# Designing a minibinder against toxin YoeB

The target is toxin YoeB from the Parcubacteria group.

Target sequence: MPRINKSSTTPRFEKSFRNLSGEIRKSAEKKIVLFESEFLHPSLKTHKLKGPLSNFWAFSITKSYRVLFRFLKSNEVIYYDIDTHDIYKK

Starting binder sequence: MLRRLLRRVRDRVREASGRRLPKFDREIAEADSLEELFDVGIDLLSFAARVLARGMREATDPERRARYRRAYQAAERLGNAVVAEHDRERAARQ

All structures and binding effects described here are computed predictions; nothing has been measured.

1. The first variant is A53G+N80R. Binder Ala53 has no lasting contact with the target, while Asn80, on helix 4, hydrogen-bonds to target Ser54 and Asn55. The variant is expected to be a stronger binder than the starting design and becomes the reference. Gly53 makes no lasting contact either, and Arg80 only grazes the asparagine's former partners, so the contacts do not explain the gain.

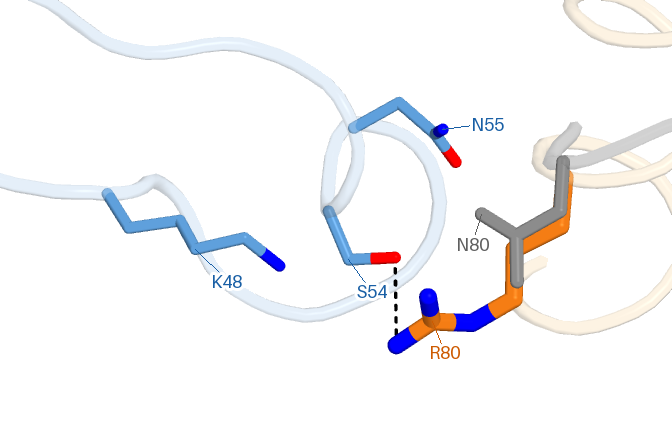
N80R beside target Lys48, Ser54 and Asn55, with the old side chain gray, the new one orange and target residues blue. Only one of the repeated predictions is pictured each time, with dashes for its possible hydrogen bonds; the discussion ignores those that don't recur across predictions.

2. F38T+D43Y alters helix 3, where binder Phe38 rests on target Phe56 and Tyr80, and Asp43 forms a salt bridge with target Arg12. A weaker binder is expected, so the reference stands. Thr38 reaches only Tyr80, while Tyr43 hydrogen-bonds to Arg12 and lies against target Lys90. Binder Asp39 takes over the salt bridge. Reduced aromatic packing or the loss of an acid could be responsible.

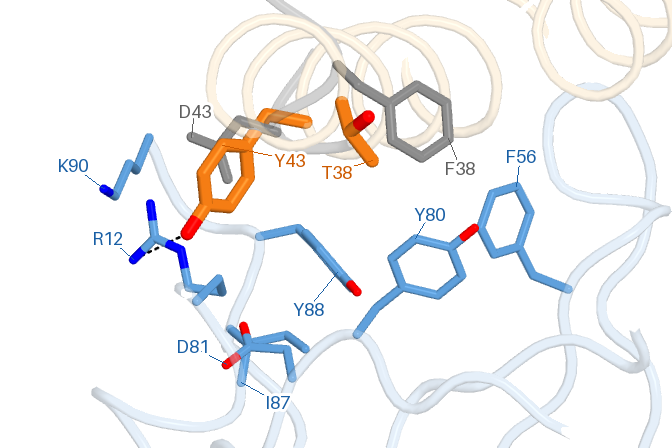
D43Y and F38T with target residues including Arg12, Phe56, Tyr80 and Lys90.

3. Next comes S46K+A49S+R90A. Binder Ser46 hydrogen-bonds to the backbone of target Ile87, Ala49 sits against target Pro52, and Arg90 lies near the like charge of target Arg70. This variant is expected to be a stronger binder, and all three replacements carry forward. Lys46 forms salt bridges with target Asp81 and Asp83 and leans on Leu53, although it also approaches the target's positive Arg12 and Lys89. Ser49 stays on Pro52, and Ala90 removes the charge near Arg70. Both the new bridges and the relieved repulsion plausibly help.

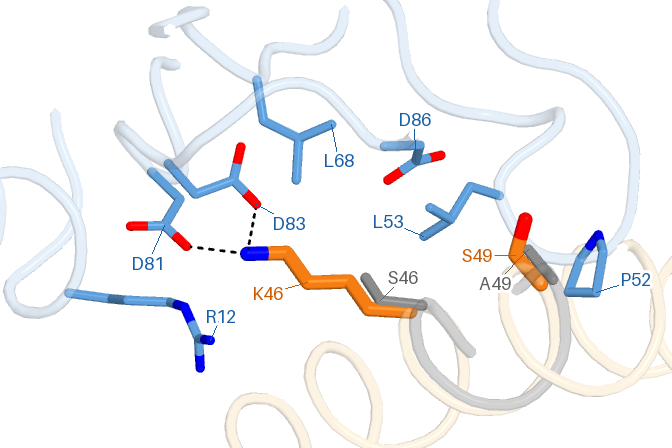
S46K and A49S with target residues including Pro52, Leu53, Asp81 and Asp83.

4. L45M+Y72F changes two residues facing one target loop: binder Leu45 touches its Pro52 and Leu53, and binder Tyr72 its Gly51 and Pro52. Predicted binding is about the same, and the reference is kept. Both new side chains preserve these contacts, with Met45 also reaching target Phe56. The tyrosine hydroxyl therefore looks dispensable, unless the two replacements offset each other.

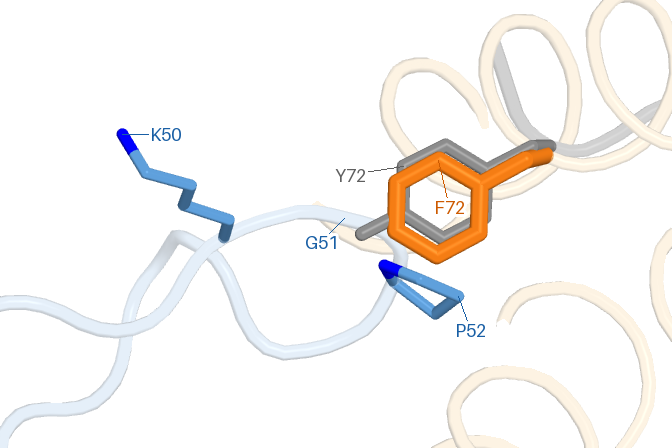
Y72F beside target Lys50, Gly51 and Pro52.

5. L45Q alone replaces the binder leucine lying against target Pro52 and Leu53. The result is expected to be a much weaker binder and is dropped. Gln45 still touches Pro52 and hydrogen-bonds to its backbone, but loses Leu53. One hydrogen bond probably cannot repay the cost of putting a polar amide on a hydrophobic patch.

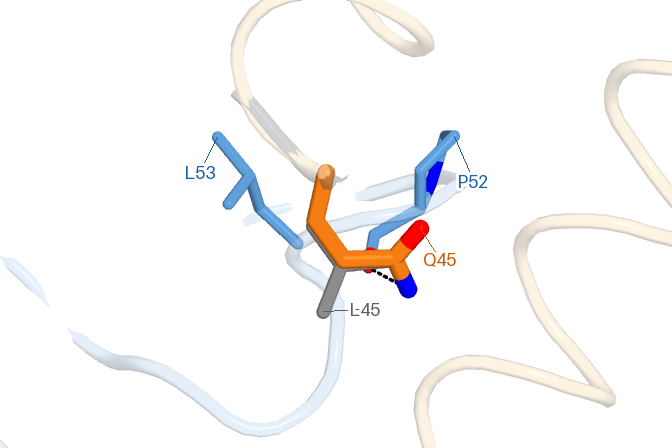
L45Q beside target Pro52 and Leu53.

6. In I42V+K46I+R80K, the outgoing binder residues are Ile42, against target Arg12 and Tyr80; Lys46, paired with target Asp81 and Asp83; and Arg80, now against target Asn55. The variant is expected to bind about as well as the reference and is not adopted. Val42 contacts target Phe56 and Tyr80, while Lys80 only brushes the surface. Ile46 trades the salt bridges for packing against target Arg12, Leu53 and Leu68, and binder Leu45 loses its loop contacts. Gains and losses may be cancelling.

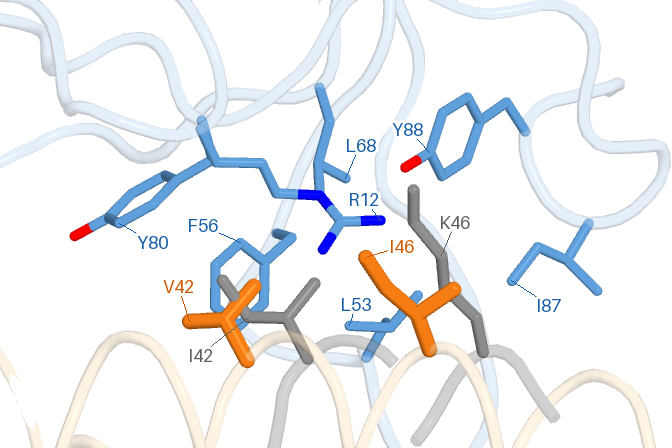
K46I and I42V with target residues including Arg12, Leu53, Phe56, Leu68 and Tyr80.

7. D39E+D43E+Y72R lengthens two binder acids that engage target Arg12, Asp39 through a backbone hydrogen bond and Asp43 through a salt bridge, and replaces the tyrosine on target Gly51 and Pro52. The expectation is a weaker binder, so nothing is kept. Both glutamates pair with Arg12, but Glu43 approaches target Asp81, and Arg72 touches only Gly51. Either repulsion between acids or the change at the loop could account for the loss.

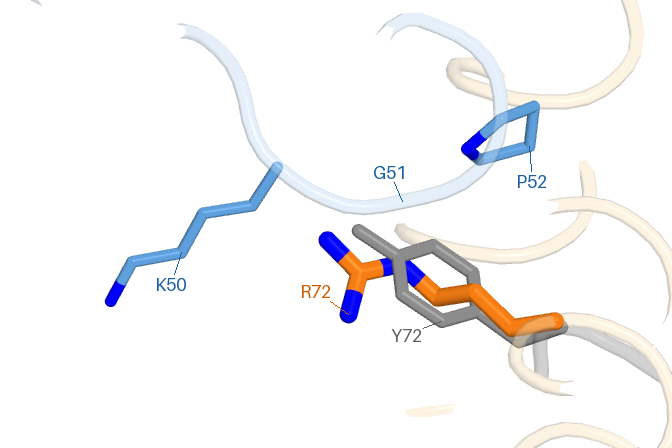
Y72R beside target Lys50, Gly51 and Pro52.

8. Y72K changes only the binder tyrosine covering target Gly51 and Pro52. It is expected to give a far weaker binder, and Tyr72 stays. Lys72 finds no stable partner, and binder Arg50 and Arg54 lose their contacts with target Lys89. The likely trouble is lost ring packing combined with a positive charge beside a loop that already carries target Lys50.

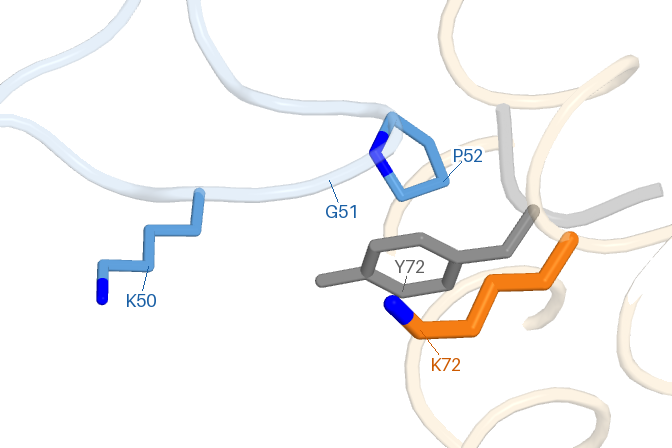
Y72K beside target Lys50, Gly51 and Pro52.

9. F38W+K46R+E76G replaces binder Phe38, now on target Tyr80 alone; Lys46, on the target's aspartate pair; and Glu76, on target Gly51 and Ser54. A much weaker binder is expected, leaving the reference in place. Trp38 adds target Phe56 and Arg46 keeps both salt bridges, but Gly76 hardly reaches the loop, and binder Ile42 leaves target Tyr80. Glycine may destabilize helix 4, or the larger side chains may fit poorly; these effects cannot be separated here.

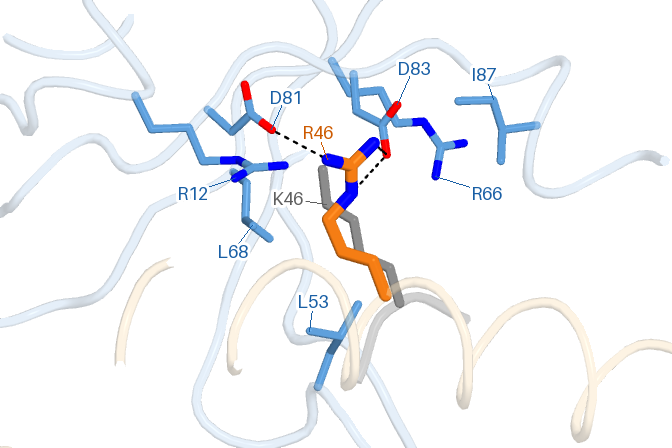
K46R with target residues including Arg12, Leu53, Asp81 and Asp83.

10. I42V, by itself, trims the binder isoleucine that contacts target Arg12 and Tyr80. This variant is expected to be a stronger binder and becomes the reference. Val42 settles against target Phe56 and Tyr80, and binder Asp39 gains a hydrogen bond to that tyrosine. The smaller side chain seems to suit the aromatic pair better, which suggests that its companions in variant 6 masked a benefit.

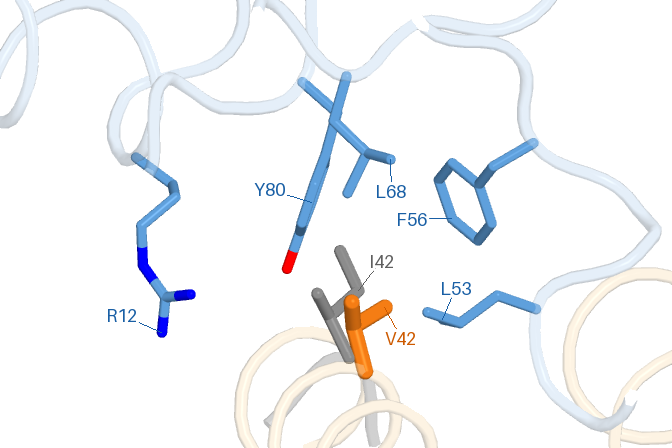
I42V among target Arg12, Leu53, Phe56, Leu68 and Tyr80.

11. K46S restores the starting serine in place of the binder lysine that lies on target Leu53 and bridges Asp81 and Asp83. The reversion is expected to make a weaker binder, so Lys46 remains. Ser46 only skims target Leu53 and Leu68. With the position isolated, the lysine's bridges and packing appear to outweigh its proximity to target Arg12.

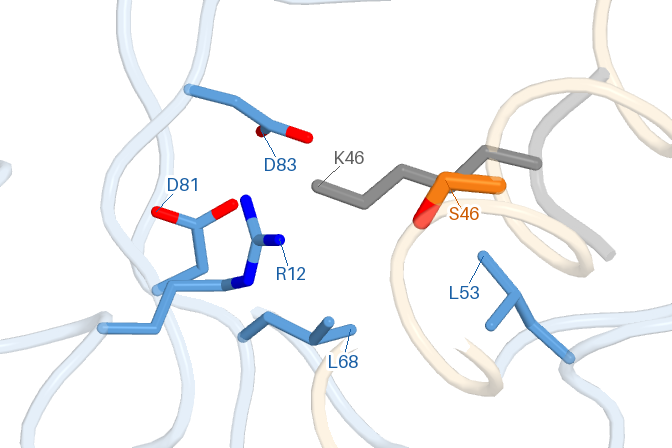
K46S among target Arg12, Leu53, Leu68, Asp81 and Asp83.

12. D43E+A75W enlarges binder Asp43, the salt-bridge partner of target Arg12, and binder Ala75, which touches target Pro52. The pair is expected to yield a far weaker binder and is discarded. Glu43 keeps the bridge while nearing target Asp81, and Trp75 still meets Pro52. However, the binder shifts, with Val42 coming off target Tyr80 and Leu45 off Pro52. The bulky indole may act as a wedge.

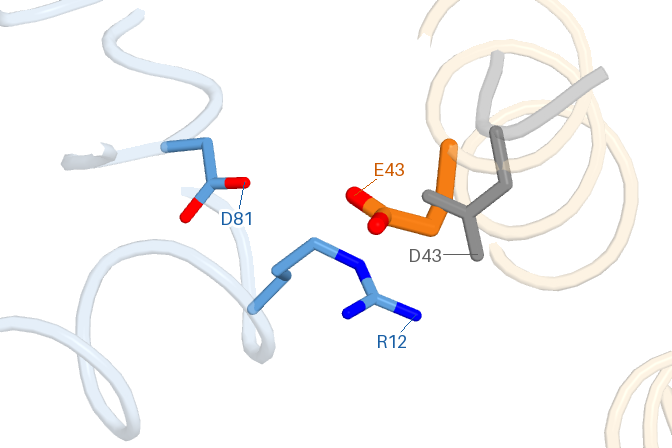
D43E beside target Arg12 and Asp81.

13. D43E now appears alone, again replacing the binder aspartate paired with target Arg12. Expected binding is essentially unchanged, and Asp43 is retained. Glu43 keeps the salt bridge and adds packing against Arg12, perhaps offset by the nearby charge of target Asp81. This tolerance points to Trp75 as the main problem in variant 12.

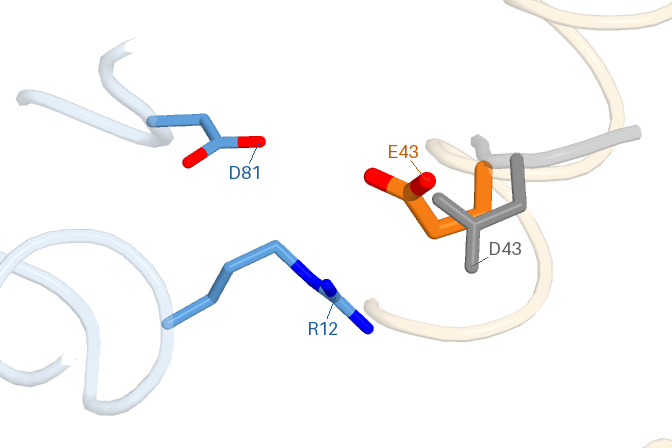
D43E as a single replacement, beside target Arg12 and Asp81.

14. R54I+Y72D+A75M replaces binder Arg54, hydrogen-bonded to the backbone of target Lys90, along with Tyr72 and Ala75 on the target's Gly51–Pro52 loop. The variant is expected to be neither a stronger nor a weaker binder, and the reference holds. Asp72 scarcely meets the loop, Met75 lies on Pro52, and binder Ile54 and Arg57 contact target Tyr88. The ring at position 72 can thus be lost in some settings, possibly because new packing compensates or because an acid suits this loop better than a base.

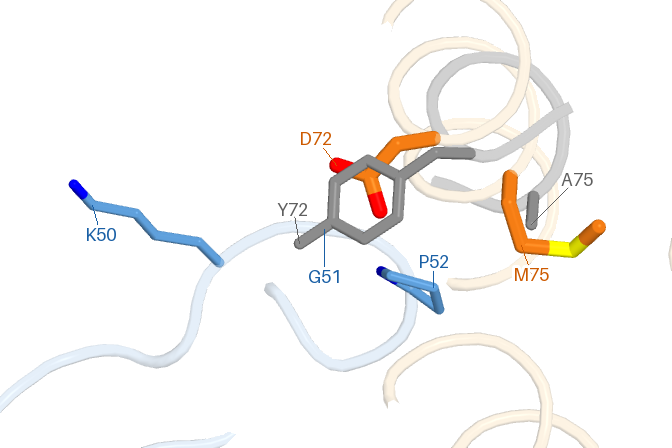
Y72D and A75M beside target Lys50, Gly51 and Pro52.

15. V42K+K46R changes the binder valine on target Phe56 and Tyr80 and the lysine bridging target Asp81 and Asp83. This is expected to be a much weaker binder, and neither replacement is kept. Both new residues retain the old partners, but hydrogen bonds to target Tyr80 and Lys90 disappear elsewhere. Burying the charge of Lys42 against aromatic rings is probably costly, though Arg46, also present in variant 9, may contribute.

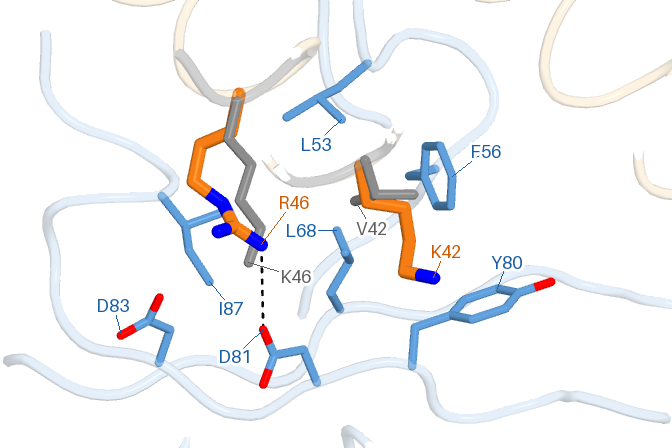
K46R and V42K with target residues including Phe56, Tyr80, Asp81 and Asp83.

16. F38Y+D43Y+R80Y puts tyrosines where binder Phe38 meets target Tyr80, Asp43 pairs with target Arg12, and Arg80 grazes target Ser54 and Asn55. A far weaker binder is expected, so the reference is unchanged. Tyr38 hydrogen-bonds to target Tyr80 while binder Asp39 loses that bond, and the binder's own Tyr80 lies against Ser54 and Asn55. Tyr43 leaves Arg12 for target Tyr88. As in variant 2, losing the acid is a plausible cause, but position 38 changes in both.

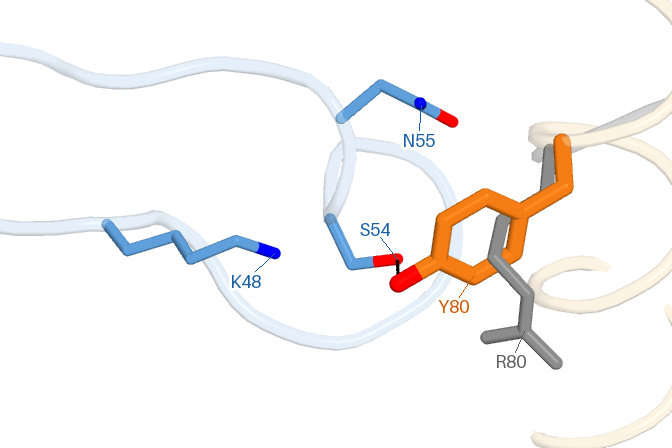
R80Y beside target Lys48, Ser54 and Asn55.

17. L45I swaps the binder leucine on target Pro52 and Leu53 for its isomer. The variant is expected to be a much weaker binder, and Leu45 stays. Ile45 touches the same residues, but binder Ala48 loses Pro52. Branching next to the backbone may disturb how the helix seats on the loop, although the contacts only partly explain so large an effect.

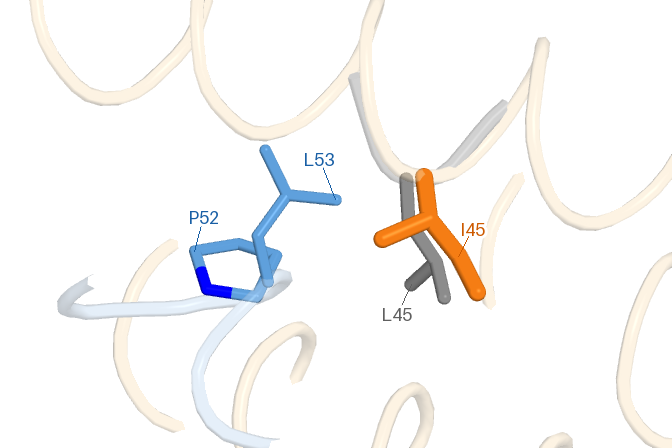
L45I beside target Pro52 and Leu53.

The best design overall is variant 10, which carries I42V+S46K+A49S+A53G+N80R+R90A. It is expected to be a far stronger binder than the starting design, and its interface is predicted with confidence.

Final binder sequence: MLRRLLRRVRDRVREASGRRLPKFDREIAEADSLEELFDVGVDLLKFASRVLGRGMREATDPERRARYRRAYQAAERLGRAVVAEHDREAAARQ

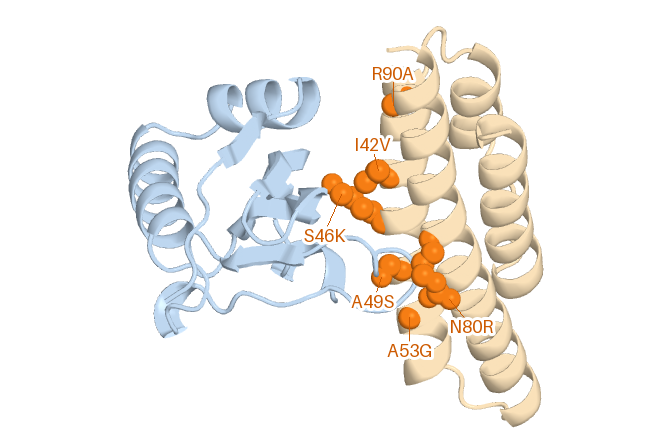
The final complex, with the target pale blue, the binder pale orange and side chains that differ from the start as orange spheres.

For this target, the predictions favor closely fitted hydrophobic contacts bordered by complementary charges. On binder helix 3, that means valine at 42 against target Phe56 and Tyr80, with Phe38 alongside, and leucine at 45 on target Pro52 and Leu53, where methionine also seems tolerated. Lysine at 46 serves target Asp81 and Asp83, and either acid at 43 serves target Arg12. On helix 4, the favored design covers the target's Gly51–Pro52 loop with an aromatic ring at 72 and alanine at 75. It meets target Arg70 with Val83 and Asp87, leaving position 90 uncharged.

The predictions most clearly disfavor glutamine or isoleucine at binder position 45 and lysine at 72, with a smaller penalty for serine at 46. Lysine at 42, tyrosine at 43, arginine at 46 or 72, and tryptophan at 75 also look unfavorable, though they appear only in combination with other replacements.